User: The target is a SWIM-type domain-containing protein from an uncultured Caudovirales phage.

Target sequence: MKDVTMGIEWRTVQLFLEVDGVCEVEIDADNNSKVRCTCKSFSTVARCKHVKHVKKSMSENGGNYSISIPENVDEEEAFAAMGDTKLFRDFIIKYGKVEVLD

Starting nanobody, numbered sequentially along the chain: QVQLVESVGGLVQPGDSLRLSCAASGPLFSVLGLAWFRQVPGKEREFVSHINWNGKTYYADSVEGRFTISRDSAKRTVYLQMNTLAPEDTAAYYCAASNTIFGNPYRESEYNSWGQGTLVTVSS

A model of the two together, with the target as the first chain:
Amino acid sequence: MKDVTMGIEWRTVQLFLEVDGVCEVEIDADNNSKVRCTCKSFSTVARCKHVKHVKKSMSENGGNYSISIPENVDEEEAFAAMGDTKLFRDFIIKYGKVEVLD
Amino acid sequence: QVQLVESVGGLVQPGDSLRLSCAASGPLFSVLGLAWFRQVPGKEREFVSHINWNGKTYYADSVEGRFTISRDSAKRTVYLQMNTLAPEDTAAYYCAASNTIFGNPYRESEYNSWGQGTLVTVSS
Repeated sequence: MKDVTMGIEWRTVQLFLEVDGVCEVEIDADNNSKVRCTCKSFSTVARCKHVKHVKKSMSENGGNYSISIPENVDEEEAFAAMGDTKLFRDFIIKYGKVEVLD
Repeated sequence: QVQLVESVGGLVQPGDSLRLSCAASGPLFSVLGLAWFRQVPGKEREFVSHINWNGKTYYADSVEGRFTISRDSAKRTVYLQMNTLAPEDTAAYYCAASNTIFGNPYRESEYNSWGQGTLVTVSS
């Protein structure tokens, strides 16, 4: 969902499993400049281990967060998801790797 | 895993043009990142060009303005139009594909599928 009050369209890029549920890290879909998380720590102090982990990966990859597409995914589903952030979130929830951090 | 087959390359003179094609078979063509790399014997393989799923293109500085990457989704084929060829363009050219999205198109490690390579020789 695009947050029209902030002018940022958010793309979910990584799921993390925690004791209290699944957290989503999102990146500004337009330029990768902003990263946020749905976890309590981020909503409280705008910092969390999940964002730190994703930002570290991005810094090691020229500012990019690479996402692998499994070969058994339907091609039309994948193509549609790449063009729409809401569909992409559903795609990541369905097919994405869920990470567990220390 | 997508399979990639490059066209036959060639022997050309400086200033000539040559077009390479790479036919893809297998899954996910429309979402793959597609690229060309080249390798001079004794050197590491180097990035030449990339075309993204949405049509955005990327070029190495040494070829920008002379080479054009393009894609034909109906034919499942990627092309490299090479104009104003010079002896330093002599290399084995490789077609490559990446099943990662939003990655770094310049990095060889992003690509998980590779053609066998085709030789382009520009005489000196």

Advisor: All structures and binding outcomes here are computer predictions, not measurements.

User: What does Phe102Arg do in the binder's CDR3?

Advisor: It is predicted to be advantageous and becomes the current lead. Phe102 rested against the target's Arg11 and Phe88. Arginine instead lies along target Ile27 and hydrogen-bonds to Asn32 and the Asp28 backbone, while the binder's backbone bonds to target Asn64. A long hydrogen-bond donor seems to suit this polar patch, which a phenyl ring cannot engage that way.

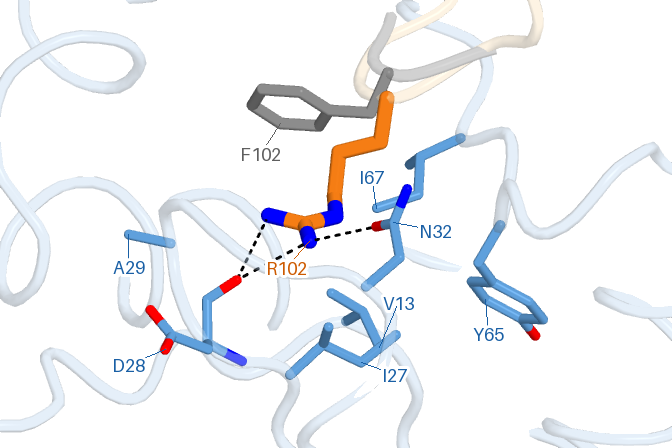
Phe102Arg near target Ile27, Asp28 and Asn32, with the old side chain gray, the new one orange and target residues blue. Here and below, any dashes link polar atoms that lie close in one sampled model; only those that persist from model to model count as bonds in the text.

User: What about Phe29Tyr + Ile101Met?

Advisor: The pair is predicted to be severely damaging, leaving no reliable binding geometry. In the current lead, Phe29 in CDR1 bonds through its backbone to target Glu75, and Ile101 in CDR3 sits against the target's hydrophobic Ile69, Met82 and Phe88. Either mutation could be responsible.

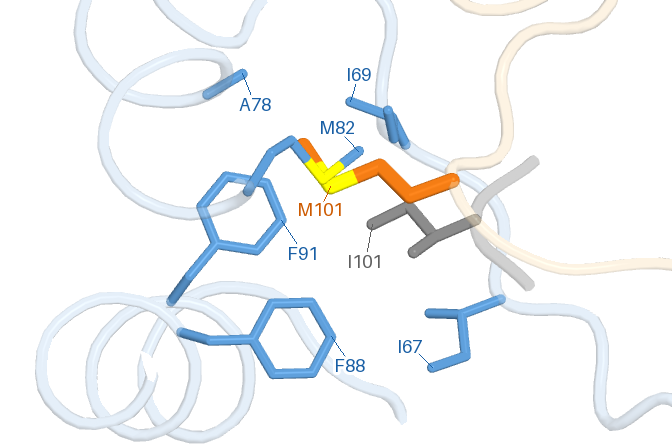
Ile101Met, overlaid on the earlier pose, near target Ile69, Met82 and Phe88.

User: And Leu28Asn + Trp53Pro?

Advisor: This is computed to be highly unfavorable, and the complex becomes uncertain. The binder's Leu28 touched target Ile69, Glu71 and Glu75, while Trp53 in CDR2 covered target Phe79, Met82 and Gly83. Both mutations remove nonpolar surface, a plausible cost, and proline may also distort the loop.

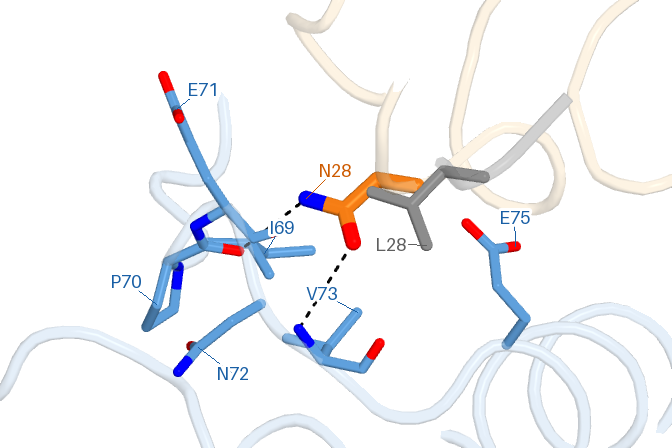
Leu28Asn near target Ile69, Glu71 and Glu75.

User: How does Leu28Asn + Phe29Tyr + Arg107Glu fare?

Advisor: Heavy damage is predicted, with no dependable placement on the target. Besides altering CDR1 beside target Glu75, the variant reverses the charge of Arg107 in CDR3, which bonded to the target's Glu60 backbone and touched Asn61. Repulsion from Glu60 is conceivable, but the mutations cannot be separated.

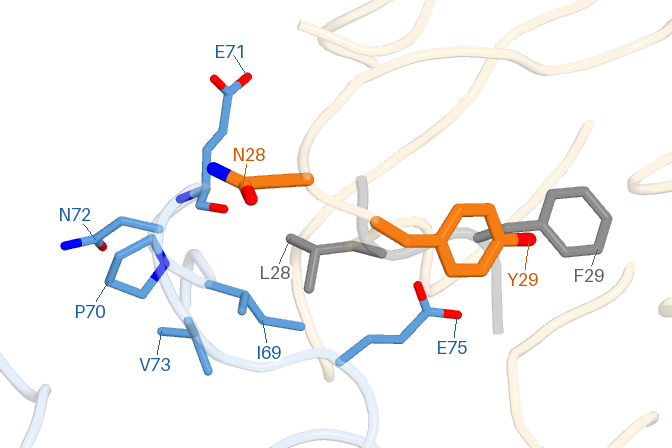
Leu28Asn and Phe29Tyr, overlaid on the earlier pose, near target Ile69, Glu71 and Glu75.

User: What happens with Asn99Asp + Arg102Gly + Asn104Ser, all in CDR3?

Advisor: The combination is computed to be strongly unfavorable. Asp99 keeps the backbone pairing with target Ile69 but lacks asparagine's side-chain bond to that backbone. Gly102 gives up arginine's polar network. Ser104 only grazes target Asn64, whereas Asn104 leaned on it and bonded to the target's Asn61 backbone. These losses probably add up.

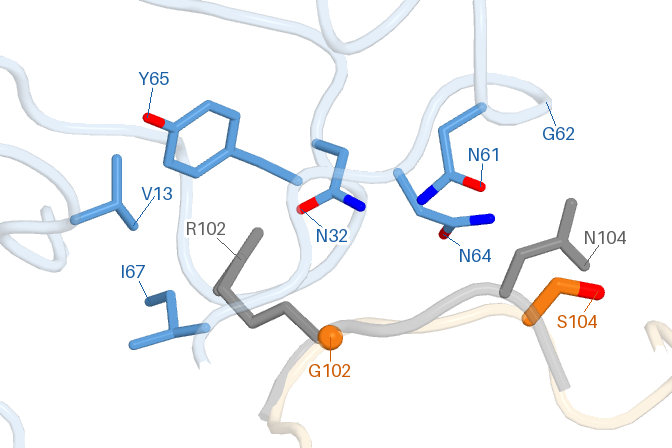
Arg102Gly and Asn104Ser near target Asn32, Asn61 and Asn64.

User: What about Ser30Arg + Arg107Asn?

Advisor: Together they are predicted to be advantageous, and both pass into the current lead. In CDR1, Arg30 loses serine's hydrogen bonds to target Glu75 but still touches Glu75 and Phe79 and adds a salt bridge to Glu76. Asn107 trades the bond to the target's Glu60 backbone for one to Asn61. A positive charge plausibly suits the acidic helix, though neither mutation is tested alone.

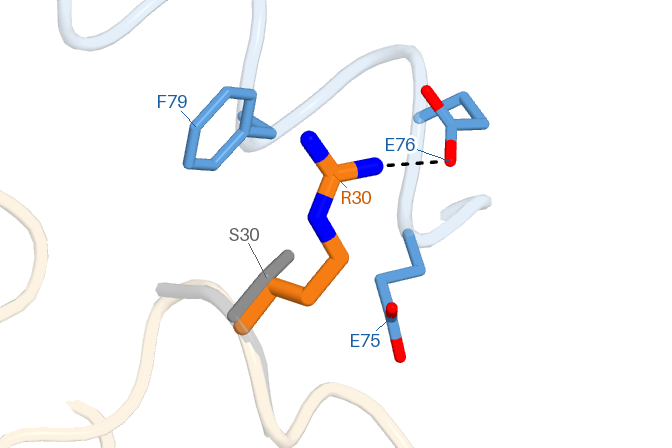
Ser30Arg near target Glu75, Glu76 and Phe79.

User: And Leu28Phe on its own?

Advisor: It is computed to be unfavorable. The ring touches target Glu71, Val73 and Glu75 but loses leucine's contact with Ile69. Target Glu75 gains a backbone bond from binder Arg30, yet loses those from positions 28 and 29 and its salt bridge with the binder's framework Arg76. The bulkier residue appears to shift CDR1.

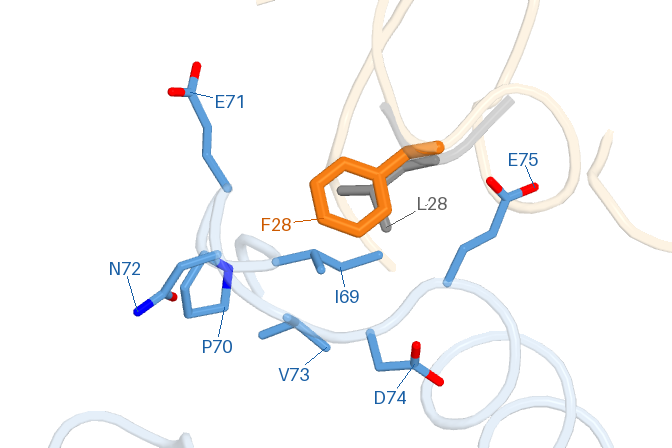
Leu28Phe near target Ile69, Glu71, Val73 and Glu75.

User: What does Thr100Arg + Gly103Ala do?

Advisor: The prediction is that it is very damaging, with no trustworthy complex. In the current lead's CDR3, Thr100 touches target Ser66 and Ile67, and Gly103 bonds through its backbone to target Asn64. Both replacements are larger, but those contacts do not reveal why the variant suffers.

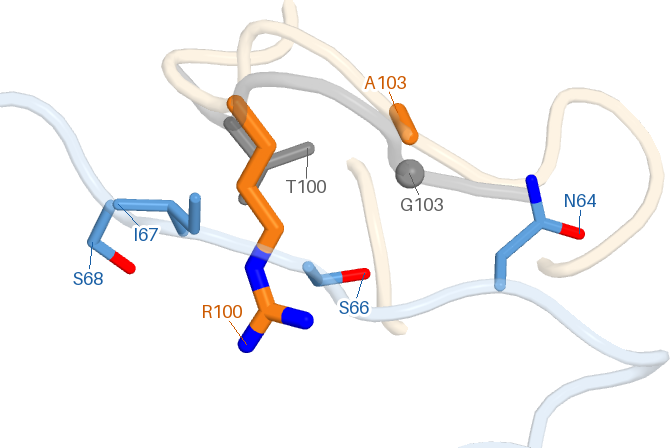
Thr100Arg and Gly103Ala, overlaid on the earlier pose, near target Asn64, Ser66 and Ser68.

User: How about Leu28Asn + Arg30Gly + Ile101Leu?

Advisor: This is computed to be very unfavorable, and the binder's position is unresolved. Gly30 cannot form the salt bridge to target Glu76, Asn28 offers less nonpolar surface to target Ile69, and Leu101 changes the branching beside target Met82 and Phe88. Any of these might contribute.

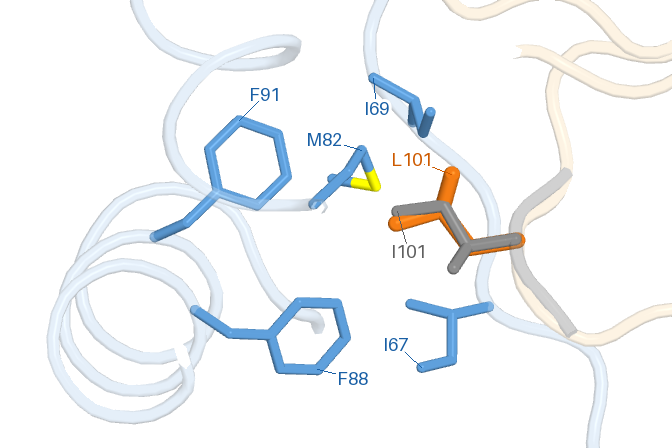
Ile101Leu near target Ile69, Met82 and Phe88.

User: What about Asn99Met alone?

Advisor: That single mutation is predicted to be severely damaging, and no convincing complex remains. The binder's Asn99 holds the backbone of target Ile69 with both its main chain and its side chain. Methionine has no amide, so I infer that the side-chain bond helps anchor CDR3.

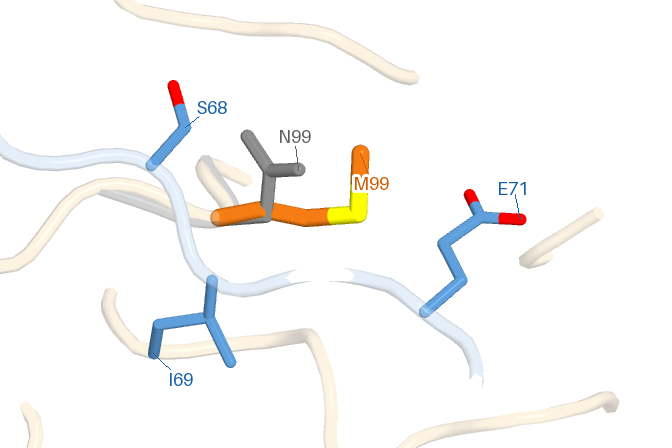
Asn99Met, overlaid on the earlier pose, near target Ser68, Ile69 and Glu71.

User: And Gly55Glu + Thr100Arg + Gly103Ala?

Advisor: This variant is computed to be favorable, so all three mutations join the current lead. Arg100 drops threonine's contact with target Ile67 but hydrogen-bonds to Ser66, its backbone and Ser68, all good partners for a guanidinium group. Ala103 keeps the backbone bond to target Asn64, and binder Asn104 gains a bond to the target's Asn61 backbone.

Only Gly55Glu, in CDR2, distinguishes this from the damaging Thr100Arg + Gly103Ala pair. Yet neither glycine nor glutamate there steadily touches the target, so the contacts do not explain the reversal.

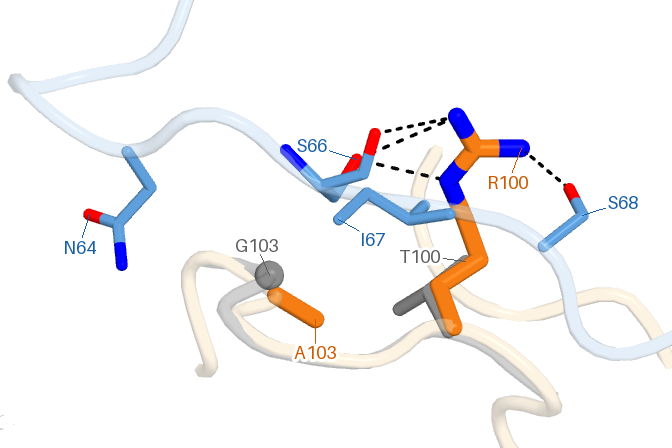
Thr100Arg and Gly103Ala near target Asn64, Ser66 and Ser68.

User: What comes of Leu28Lys + Arg30Phe + Ile101Phe?

Advisor: It is predicted to be highly damaging, with no settled binding mode. Lys28 replaces a nonpolar contact to target Ile69 with a charged side chain, Phe30 cannot pair with target Glu76, and Phe101 changes the shape presented to target Met82 and Phe88. Their separate effects are unknown.

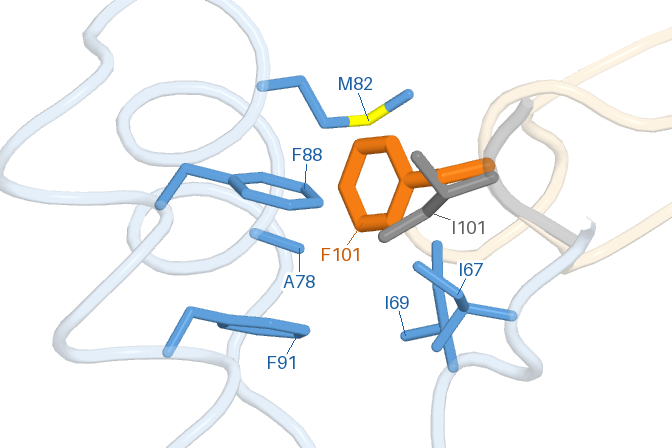
Ile101Phe, overlaid on the earlier pose, near target Ile69, Met82 and Phe88.

User: How does Arg30Tyr + Arg102Lys do?

Advisor: The result is computed to be strongly unfavorable, and the interface cannot be placed reliably. Tyr30 lacks the charge for target Glu76. Lys102 stays positive but may not reproduce arginine's branched bonding, which in the current lead reaches target Asn32 and the backbones of Asp28 and Asn31. Either loss could be enough.

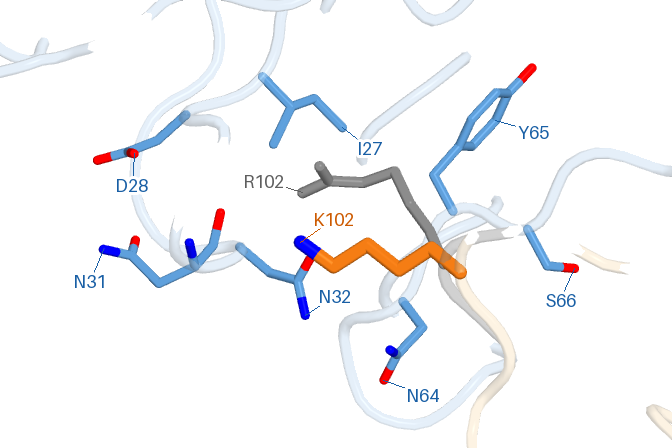
Arg102Lys, overlaid on the earlier pose, near target Asp28, Asn31 and Asn32.

User: What about Ile101Tyr?

Advisor: It is predicted to be tolerated, with essentially no change, so the current lead keeps isoleucine. Tyr101 retains the backbone pairing with target Ile67 and the contacts with Met82 and Phe88. It loses target Ile69 but leans on Ile67 and hydrogen-bonds to Arg11, while binder Asn112 gains a bond to target Glu71. There seems to be room for a ring, so bulk here is unlikely to explain the earlier setbacks.

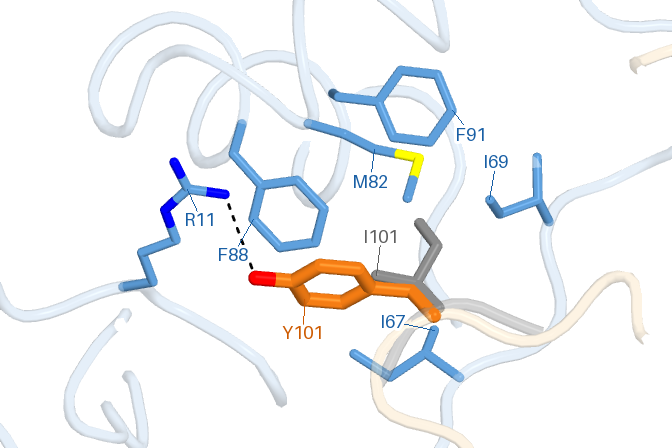
Ile101Tyr near target Arg11, Ile67, Met82 and Phe88.

User: And Asn99Leu + Arg102Val?

Advisor: A large, damaging effect is predicted. Leu99 keeps the backbone pairing with target Ile69 and touches Ile69 and Glu71, but loses the side-chain hydrogen bond. Val102 merely brushes the polar patch that arginine engaged, and binder Arg100 loses part of its hold on target Ser66. Nonpolar contact seems a poor substitute for these bonds.

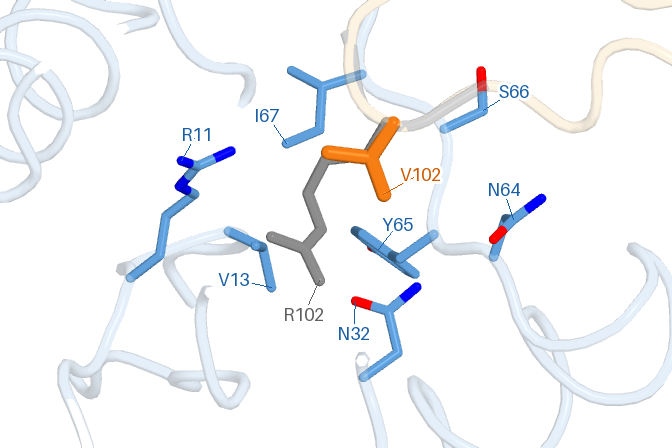
Arg102Val near target Arg11, Asn32, Asn64 and Ser66.

User: What does Arg30Ile + Ala103Arg + Asn104Gly do?

Advisor: It is computed to be highly unfavorable, yielding no credible arrangement. Ile30 cannot make the salt bridge to target Glu76. Arg103 adds bulk where alanine's backbone bonded to target Asn64, and Gly104 removes a side chain that engaged target Asn61 and Asn64. No single cause can be assigned.

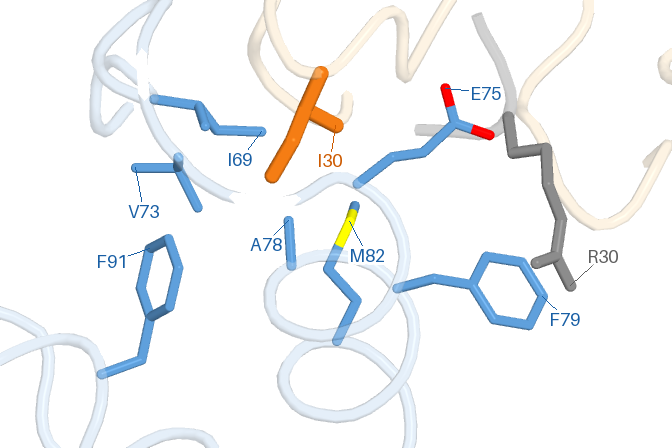
Arg30Ile, overlaid on the earlier pose, near target Glu75, Ala78 and Phe79.

User: How about Leu28Gln + Arg102Leu?

Advisor: These mutations are predicted to be very damaging together. Gln28 gains hydrogen bonds to the target backbone at Pro70, Glu71 and Val73 but loses Ile69. Leu102 keeps its backbone bond to target Asn64 and touches Arg11, giving up the bonds to Asp28, Asn31 and Asn32. The new contacts apparently cannot repay those losses.

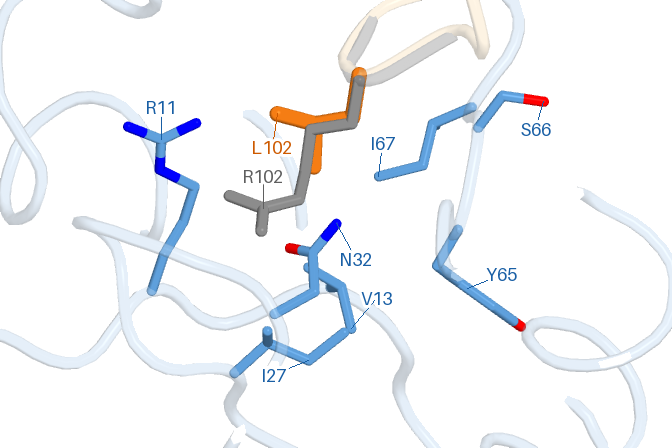
Arg102Leu near target Arg11, Ile27 and Asn32.

User: Which design is best overall, and what does this target want from a binder?

Advisor: The best carries Ser30Arg + Gly55Glu + Thr100Arg + Arg102Arg's original gain from Phe102Arg + Gly103Ala + Arg107Asn. It is predicted to be far more favorable than the start, with a confidently modelled interface.

Its sequence is: QVQLVESVGGLVQPGDSLRLSCAASGPLFRVLGLAWFRQVPGKEREFVSHINWNEKTYYADSVEGRFTISRDSAKRTVYLQMNTLAPEDTAAYYCAASNRIRANPYNESEYNSWGQGTLVTVSS

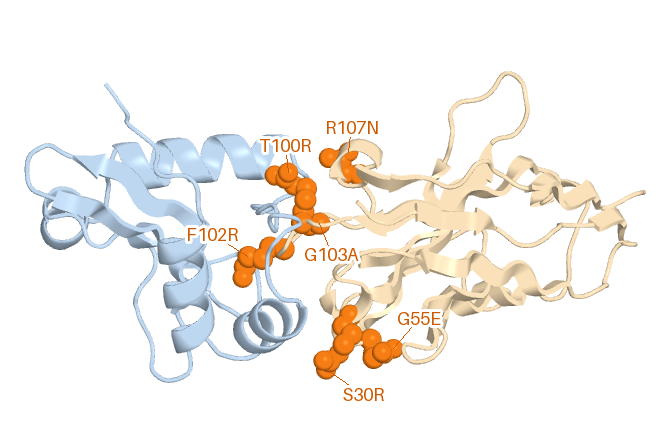
The final complex, with the target pale blue, the binder pale orange and side chains differing from the start as orange spheres.

The predictions favor a CDR3 that pairs its backbone with target Ile67 and Ile69 and supplies hydrogen bonds around them. That means binder Asn99 for the Ile69 backbone and Arg102 for target Asp28, Asn31 and Asn32. Binder Asn104, Asn107 and Glu110 engage target Asn61, and Arg100 reaches target Ser66 and Ser68, although Arg100 and Ala103 are favorable only alongside Glu55.

The target's hydrophobic patch of Ile69, Phe79, Met82 and Phe88 is covered by binder Leu28, Val31, Trp53 and Ile101, with tyrosine an acceptable alternative at 101. At its acidic edge, the predictions favor CDR1 backbone bonds to target Glu75 and binder Arg30 opposite target Glu76.

They argue against methionine at binder position 99 and phenylalanine at 28, each tested alone. More tentatively, because the mutations came in combinations, they disfavor polar residues at 28, proline at 53, and any loss of Asn99, Arg30 or Arg102.